The target is 4a-hydroxytetrahydrobiopterin dehydratase from Cytophagia.

Target sequence: MMWETKENKLYKKFKFADFTQAIKFINQIAELANLVNHHPSILNNYNVVEIWLCTHDDNNQITAKDHELANMINEIK

Starting antibody Fv, numbered sequentially along each chain: VH: QVQLQESGPGLVKPSETLSLTCAVSGYSIDRRSYVGWIRQPPGKGLEWIGSIYGIRRTNYNPSLKSRVTISVDTSKNQFSLKLSSVTAADTAVYYCAGRKLTIYYKDNWGQGTLVTVSS VL: QSVLTQPPSVSAAPGQKVTISCSGSSSNTGFPVISWYQQLPGTAPKKLIYDNKKRPSGIPDRFSGSKSGTSATLGITGLQTGDEADYYCGTWDGRNRLVFGGGTKLEIK

Folding the sequences together gives this model.
């Protein structure tokens, strides 16, 4: 499943076997986000994680920062 | 002030391994460094070979992936390229390039080094 | 297989204006964020434009970038003989790969 543009943000939904795997995924995202100093919006409901990316410094536009982090998140697992 | 400089043999025999090193000055290679290699056959366009970030996280061009290794030596502030089993098609100018992950708009390129694959 | 398509060459006279196009072959995000590079003869590429339209420090405003639909455009006004170079668009594709266009040779005639 690919990232999509939703309300001027990159968006992707991830589904896992259980809550433990969803939280593990979120912690891996946190490590990457801190590495690039660029942080997503994250919504977690049980085994589902939804991610939104945009760049607030650039009038909430999608920039190369957003694409870079999205690509790094895709490499998890 | 930041400088990247390629070094290595300018002539490599077919079937051997092309080996290049990029020396970095003006900053230390660390977990927030994004560095990589790009090549350009004479008279042709740019081709990305691969990149490494977070010291060990590699990403390679799929057309080259089976033959490419990129690594970092933090103690020497250098990173390297090895391309195995070369042919004449691997003759190109090889550039190293780099930036910090947090400064994505400010990349630095080396001057390039020509590597010729010939018997 | 992500491909960025550019015309092989463009030409214009000194003082004139030129545009160079870059078309993407795939993206579900409406076309990826584009950078533009200038490669003067015998030198390494130099970034002219990032994030579709932003200029790094030191790049004069006669270089401009725009993105519309499935394509991006580099504009150069007030052409000088020193602008004769190869120009490349570049982007990260959806698989964390750096993809360059084939390049456009600008001839000043």
């Amino acid at each position: 499943m690919m990232w999509e543009t939703k309300e001027n943000k990159l968006y992707k939904k991830f589904k896992f076997a259980d809550f433990t795997q969803a939280i593990k995924f979120i912690n891996q995202i946190a490590e990457l986000a801190n590495l690039v100093n660029h942080h997503p919006s994250i919504l977690n409901n049980y085994n589902v994680v939804e991610i939104w990316l945009c760049t607030h410094d650039d009038n909430n536009q999608i920039t190369a920062k957003d694409h870079e982090l999205a690509n790094m998140i895709n490499e998890i697992k | 002030q930041v400088q990247l400089q390629e070094s290595g043999p300018g002539l490599v025999k077919p079937s051997e391994t092309l080996s290049l090193t990029c020396a970095v000055s003006g900053y230390s290679i660390d977990r927030r460094s994004y560095v990589g290699w790009i090549r350009q056959p004479p008279g042709k366009g740019l081709e990305w070979i691969g990149s490494i970030y977070g010291i060990r996280r590699t990403n390679y061009n799929p057309s080259l992936k089976s033959r490419v290794t990129i690594s970092v030596d933090t103690s020497k502030n250098q990173f390297s390229l090895k391309l195995s089993s070369v042919t004449a098609a691997d003759t190109a100018v090889y550039y190293c390039a780099g930036r910090k992950l947090t400064i994505y708009y400010k990349d630095n390129w080396g001057q390039g080094t020509l590597v010729t694959v010939s018997s | 297989q992500s491909v960025l398509t550019q015309p092989p060459s463009v030409s214009a006279a000194p003082g004139q204006k030129v545009t160079i196009s870059c078309s993407g072959s795939s993206s579900n995000t409406g076309f990826p964020v584009i950078s533009w590079y200038q490669q003067l003869p015998g030198t390494a590429p130099k970034k002219l434009i990032y994030d579709n339209k932003k200029r790094p420090s030191g790049i004069p405003d006669r270089f401009s970038g725009s993105k519309s639909g499935t394509s991006a455009t580099l504009g150069i006004t007030g052409l000088q003989t020193g602008d004769e170079a190869d120009y490349y668009c570049g982007t990260w594709d959806g698989r964390n790969r750096l993809v360059f266009g084939g390049g456009t040779k600008l001839e000043i005639k």

All structures and binding outcomes here come from computation, and none from experiment.

The first mutant combines heavy-chain R99->M and light-chain N28->I. If these swaps go ahead, the template (the best design so far, at present the starting Fv) is predicted to remain by far the better binder. R99 in CDR-H3 forms a salt bridge with target E68, which neutral methionine cannot make, while N28 in CDR-L1 only brushes target M2 to T5. The mutant cannot be placed reliably on the target. Losing the bridge is the likelier cause, though neither swap is tested alone.

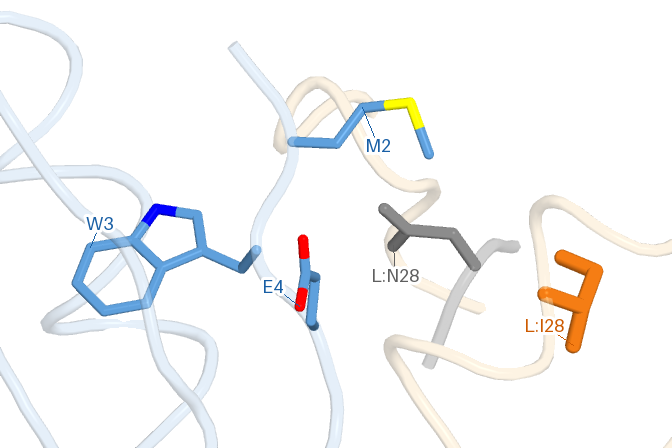
Light-chain N28->I beside target M2, W3 and E4, with the old side chain gray, the new one orange and target residues blue. Here and below, any dashes link polar atoms that lie close in one sampled model; the text counts only contacts that most of the models share.

Once heavy-chain R32->N and light-chain T29->G are made, the predicted interaction stays about as it is in the template. R32 in CDR-H1 gives up a hydrogen bond to the backbone of target N34, and T29 loses its contacts with target T5 and L10. Light-chain W92 settles against target N71, which may compensate. The template is kept.

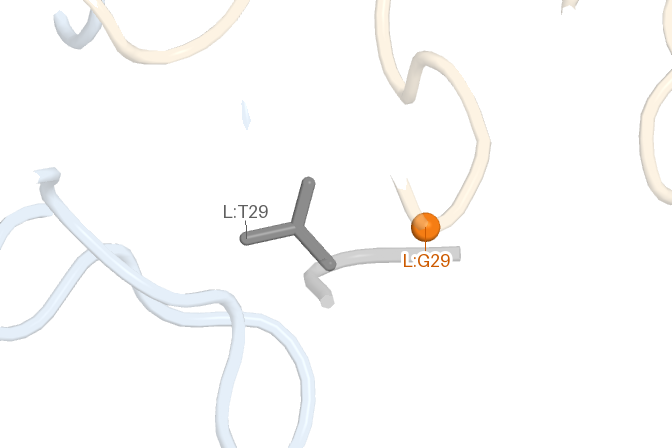
Light-chain T29->G, with the old binder laid onto the new pose and no target residue near enough to draw.

Against the target, the form with light-chain G94->D and R95->K is predicted to perform better than the template. Neither CDR-L3 position had a steady contact, and the new residues only graze target N71, with D94 also near N74. The benefit may be indirect: neighbouring N96 gains hydrogen bonds to target N71 and the E68 backbone, and heavy-chain T102 reaches target N37, although heavy-chain R31 loses its salt bridge with target E31. This mutant becomes the template.

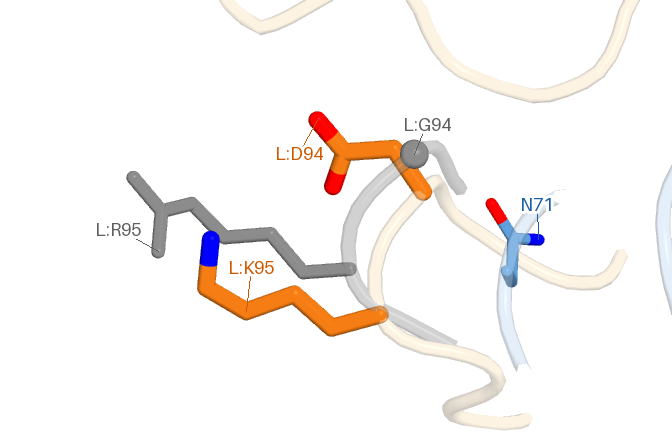
Light-chain G94->D and R95->K near target N71.

If heavy-chain R99->N and light-chain N96->K go ahead, the template is expected to bind far better than the mutant. Asparagine lacks the charge and reach that R99 brings to target E68, and lysine replaces the amide that hydrogen-bonds in the E68 and N71 region. No dependable pose emerges, and either swap could be responsible.

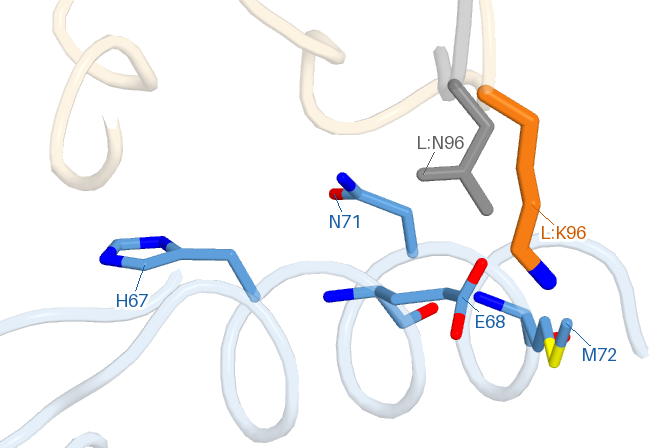
Light-chain N96->K laid onto the earlier design's pose, with target H67, E68, N71 and M72.

Once heavy-chain T102->N and light-chain F31->Y are made, the modelled interaction is roughly preserved. T102 rests against target V36 and N37; asparagine hydrogen-bonds to their backbone and also touches target K65. Light-chain position 31 has no steady contact with either ring. The added hydrogen bonds bring no clear gain, so the template stays.

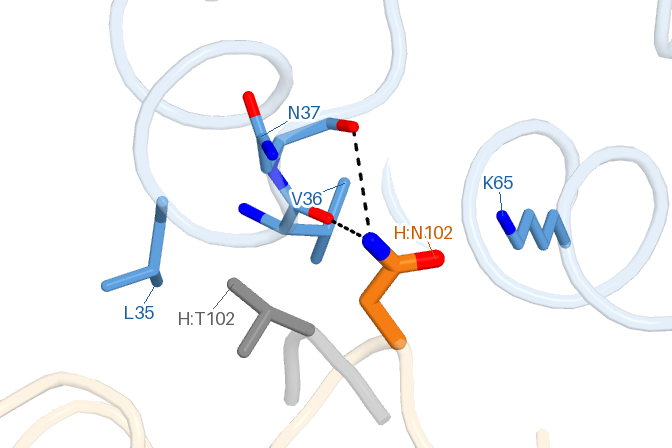
Heavy-chain T102->N among target L35, V36, N37 and K65.

The form with heavy-chain Y34->F and Y53->D is predicted to perform far worse than the template, and its placement on the target is uncertain. Y34 only skims target E68, but Y53 in CDR-H2 lies against target L35 and M72. Putting a short, charged aspartate on that hydrophobic patch is probably the more damaging swap.

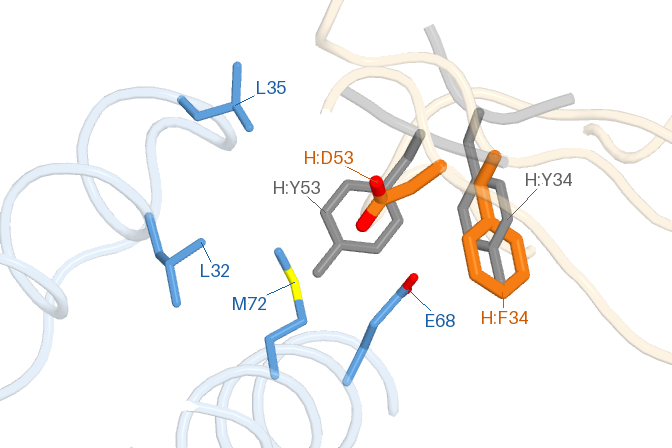
Heavy-chain Y53->D and Y34->F with target L32, L35, E68 and M72.

If light-chain T29->R goes ahead, the template is predicted to be outperformed. In the current template, T29 has no steady contact. The long arginine lies along target W3, L10 and H67 and hydrogen-bonds to H67 and N71, while the backbone at light-chain positions 28 and 29 bonds to target T5. Its reach and hydrogen-bond donors appear to let CDR-L1 engage more of the target. The swap is carried forward.

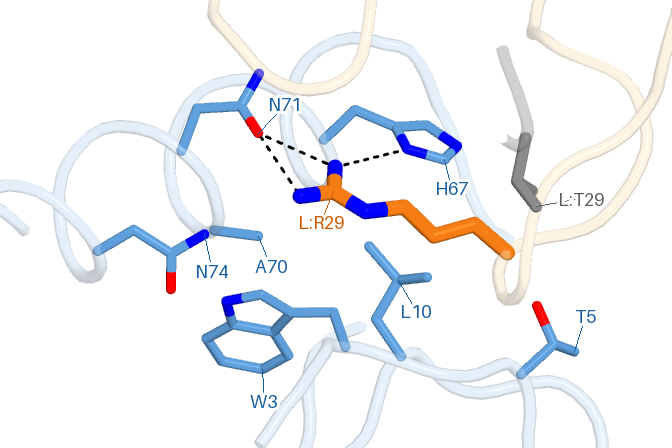
Light-chain T29->R, with the old binder laid onto the new pose, among target W3, T5, L10, H67, A70, N71 and N74.

Once heavy-chain Y104->T is made, the predicted interaction is severely undermined. The CDR-H3 tyrosine covers target A64 and K65, which the much smaller threonine hardly reaches. Some CDR-L1 contacts also fall away, and light-chain D51 sits near the like charge of target D58. Since this swap is made alone, it points to a need for the ring's broad surface.

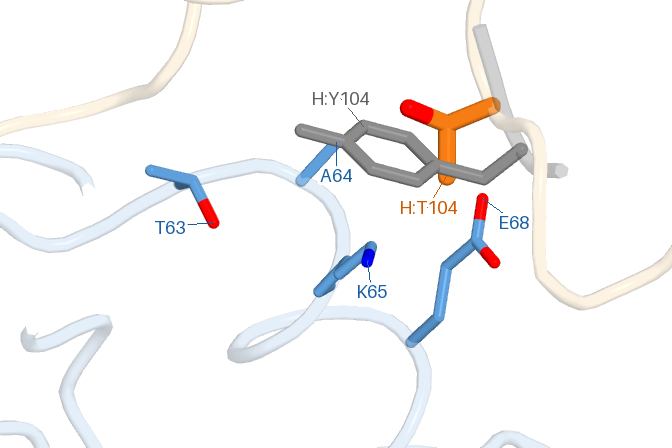
Heavy-chain Y104->T beside target T63, A64, K65 and E68.

The light-chain R29->Q form is expected to perform worse than the template. Glutamine, polar but shorter and uncharged, keeps none of the arginine's contacts, and neighbouring N28 lets go of target E4 and T5. Polarity alone seems insufficient here, and R29 stays.

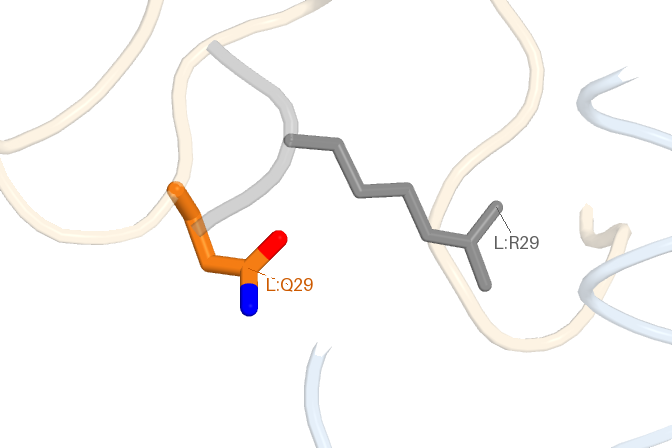
Light-chain R29->Q, with the old binder laid onto the new pose and no target residue within drawing range.

If heavy-chain Y34->L and light-chain W92->Q go ahead, the mutant is predicted to outperform the template. Heavy-chain position 34 stays at the fringe of target E68. W92 had no steady contact in the template, whereas glutamine donates a hydrogen bond to E68. Light-chain K95 also gains a salt bridge with target E75, and light-chain P32 meets target H67, though N28 and R29 lose contacts near the target's N-terminus. The new polar pairings plausibly explain the gain, but the swaps cannot be credited separately. Both enter the template.

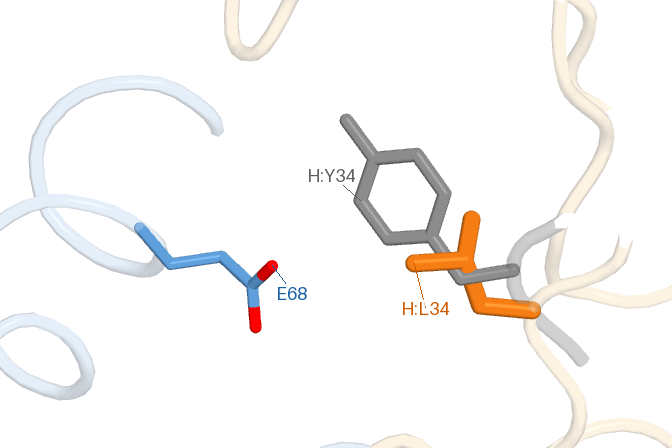
Heavy-chain Y34->L next to target E68.

Once heavy-chain R32->Y and Y53->V are made, the computed interaction weakens. Tyrosine at 32 still touches target L35 but drops the hydrogen bond to the N34 backbone. Valine at 53 is hydrophobic, yet seems too short to reach target L35 and M72. The bond from light-chain Q92 to target E68 also disappears.

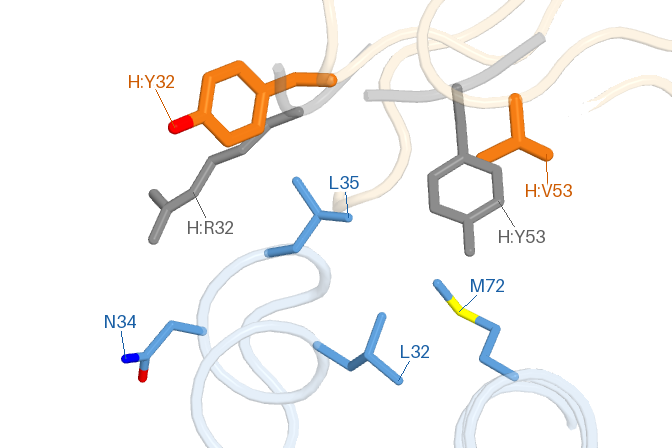
Heavy-chain R32->Y and Y53->V with target L32, N34, L35 and M72.

The heavy-chain T102->E form is predicted to perform on a par with the template. Glutamate trades contact with target V36 for a hydrogen bond to N37. Together with the earlier asparagine, this suggests a position that tolerates varied polar side chains. T102 is retained.

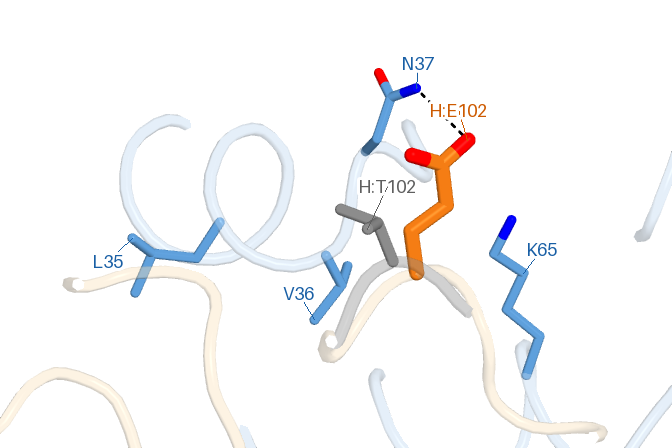
Heavy-chain T102->E among target L35, V36, N37 and K65.

If heavy-chain R32->V and light-chain R29->I go ahead, the template is expected to remain the better binder. Valine keeps contact with target L35 but cannot offer a side-chain hydrogen bond to N34. R29, which in this template touches only target M2, gives way to an isoleucine with no steady contact. Either loss may contribute.

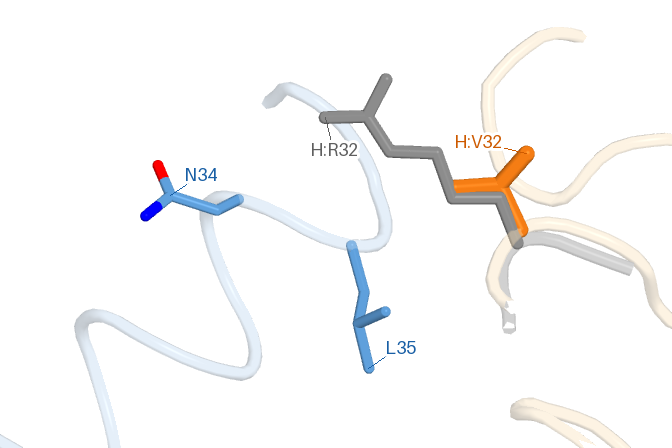
Heavy-chain R32->V near target N34 and L35.

Once heavy-chain R32->E and Y104->L are made, the predicted interaction is undermined. Glutamate loses the bond to target N34 and scarcely meets L35. Leucine preserves the tyrosine's contacts with target A64 and K65, so the visible damage is at position 32, although a cost from losing the ring cannot be excluded.

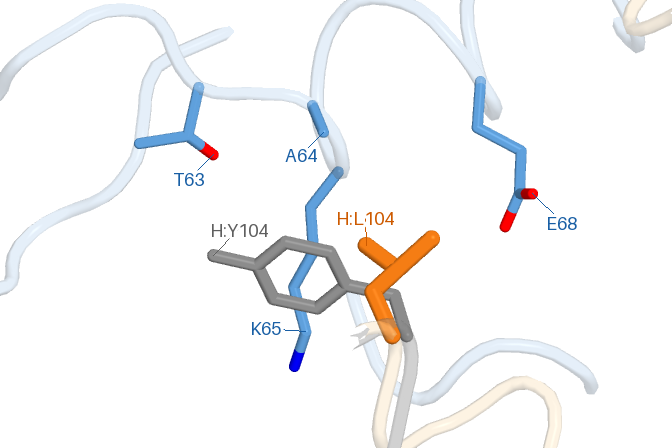
Heavy-chain Y104->L beside target T63, A64, K65 and E68.

The heavy-chain L101->V form is modelled as binding worse than the template. Leucine spans target L35 and V36, while the shorter valine holds V36 but loses L35. Heavy-chain R31 and R32 come away from L35 too. A new backbone hydrogen bond to target K65 and fresh contacts from heavy-chain Y53 apparently do not make up for exposing this hydrophobic spot.

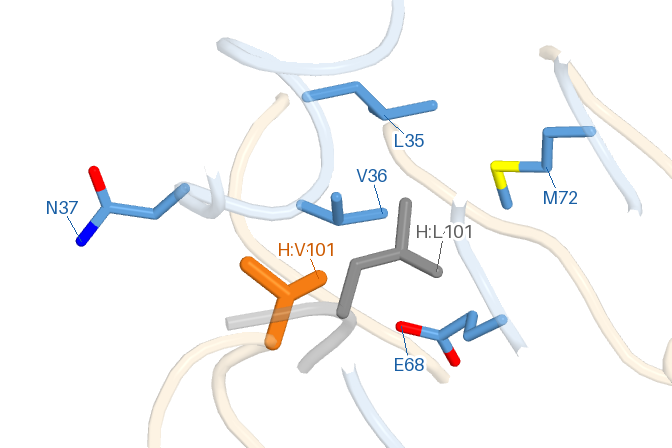
Heavy-chain L101->V with target L35, V36, N37, E68 and M72.

If heavy-chain R99->I and light-chain V33->L go ahead, the template is predicted to be much the better binder. Isoleucine cannot pair with target E68, and leucine adds bulk where V33 meets target A64. As with the other mutants lacking R99, no reliable pose is found, which implicates the salt bridge even though each carries a second swap.

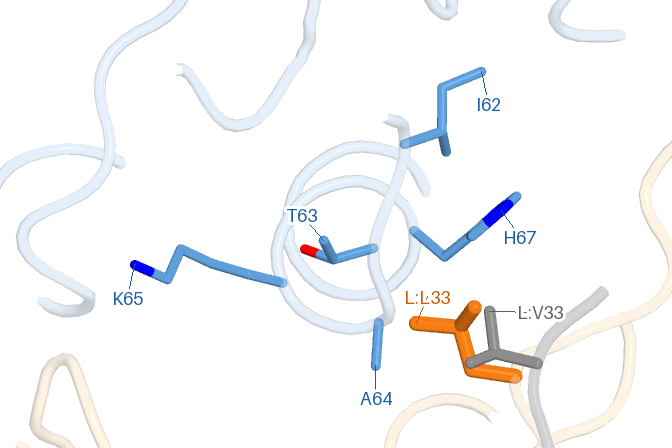
Light-chain V33->L laid onto the earlier design's pose, with target I62, T63, A64, K65 and H67.

Once heavy-chain Y104->R and light-chain P32->L are made, the interaction is predicted to weaken. Arginine keeps target A64 and adds a salt bridge with E68, but leaves K65. Leucine touches target H67 as proline did. Light-chain D51 also loses its hold on target T63 and its hydrogen bond to the A64 backbone, and these losses may outweigh the new bridge.

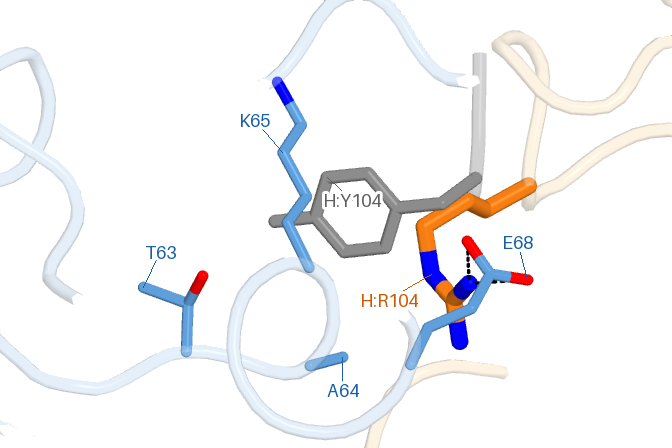
Heavy-chain Y104->R beside target T63, A64, K65 and E68.

The best design overall carries heavy-chain Y34->L and light-chain T29->R, W92->Q, G94->D and R95->K. It is predicted to bind far better than the starting Fv, with a confidently modelled interface.

Final sequence: VH: QVQLQESGPGLVKPSETLSLTCAVSGYSIDRRSLVGWIRQPPGKGLEWIGSIYGIRRTNYNPSLKSRVTISVDTSKNQFSLKLSSVTAADTAVYYCAGRKLTIYYKDNWGQGTLVTVSS VL: QSVLTQPPSVSAAPGQKVTISCSGSSSNRGFPVISWYQQLPGTAPKKLIYDNKKRPSGIPDRFSGSKSGTSATLGITGLQTGDEADYYCGTQDDKNRLVFGGGTKLEIK

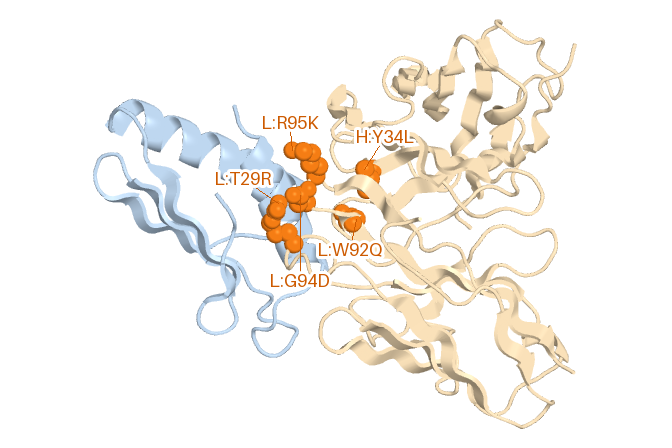
The final complex, with the target pale blue, the binder pale orange and side chains that differ from the start as orange spheres.

For this target, the predictions favor polar partners along the helix bearing E68, N71 and E75: arginine at heavy-chain 99 above all, supported by light-chain Q92, K95 and N96. They favor large hydrophobic or aromatic side chains on the nearby patches, with heavy-chain Y53 and L101 covering target L35, V36 and M72, and heavy-chain Y104 over target A64 and K65. Arginine is preferred at light-chain 29, although its contacts shift between models. Heavy-chain R32 is a reasonable choice beside target N34, but the evidence is mixed and comes only from paired swaps. Heavy-chain 102 accepts several polar residues. The changes the predictions argue against are removing the charge at heavy-chain 99, shrinking heavy-chain 53, 101 or 104, and trading hydrophobic coverage for an extra polar bond.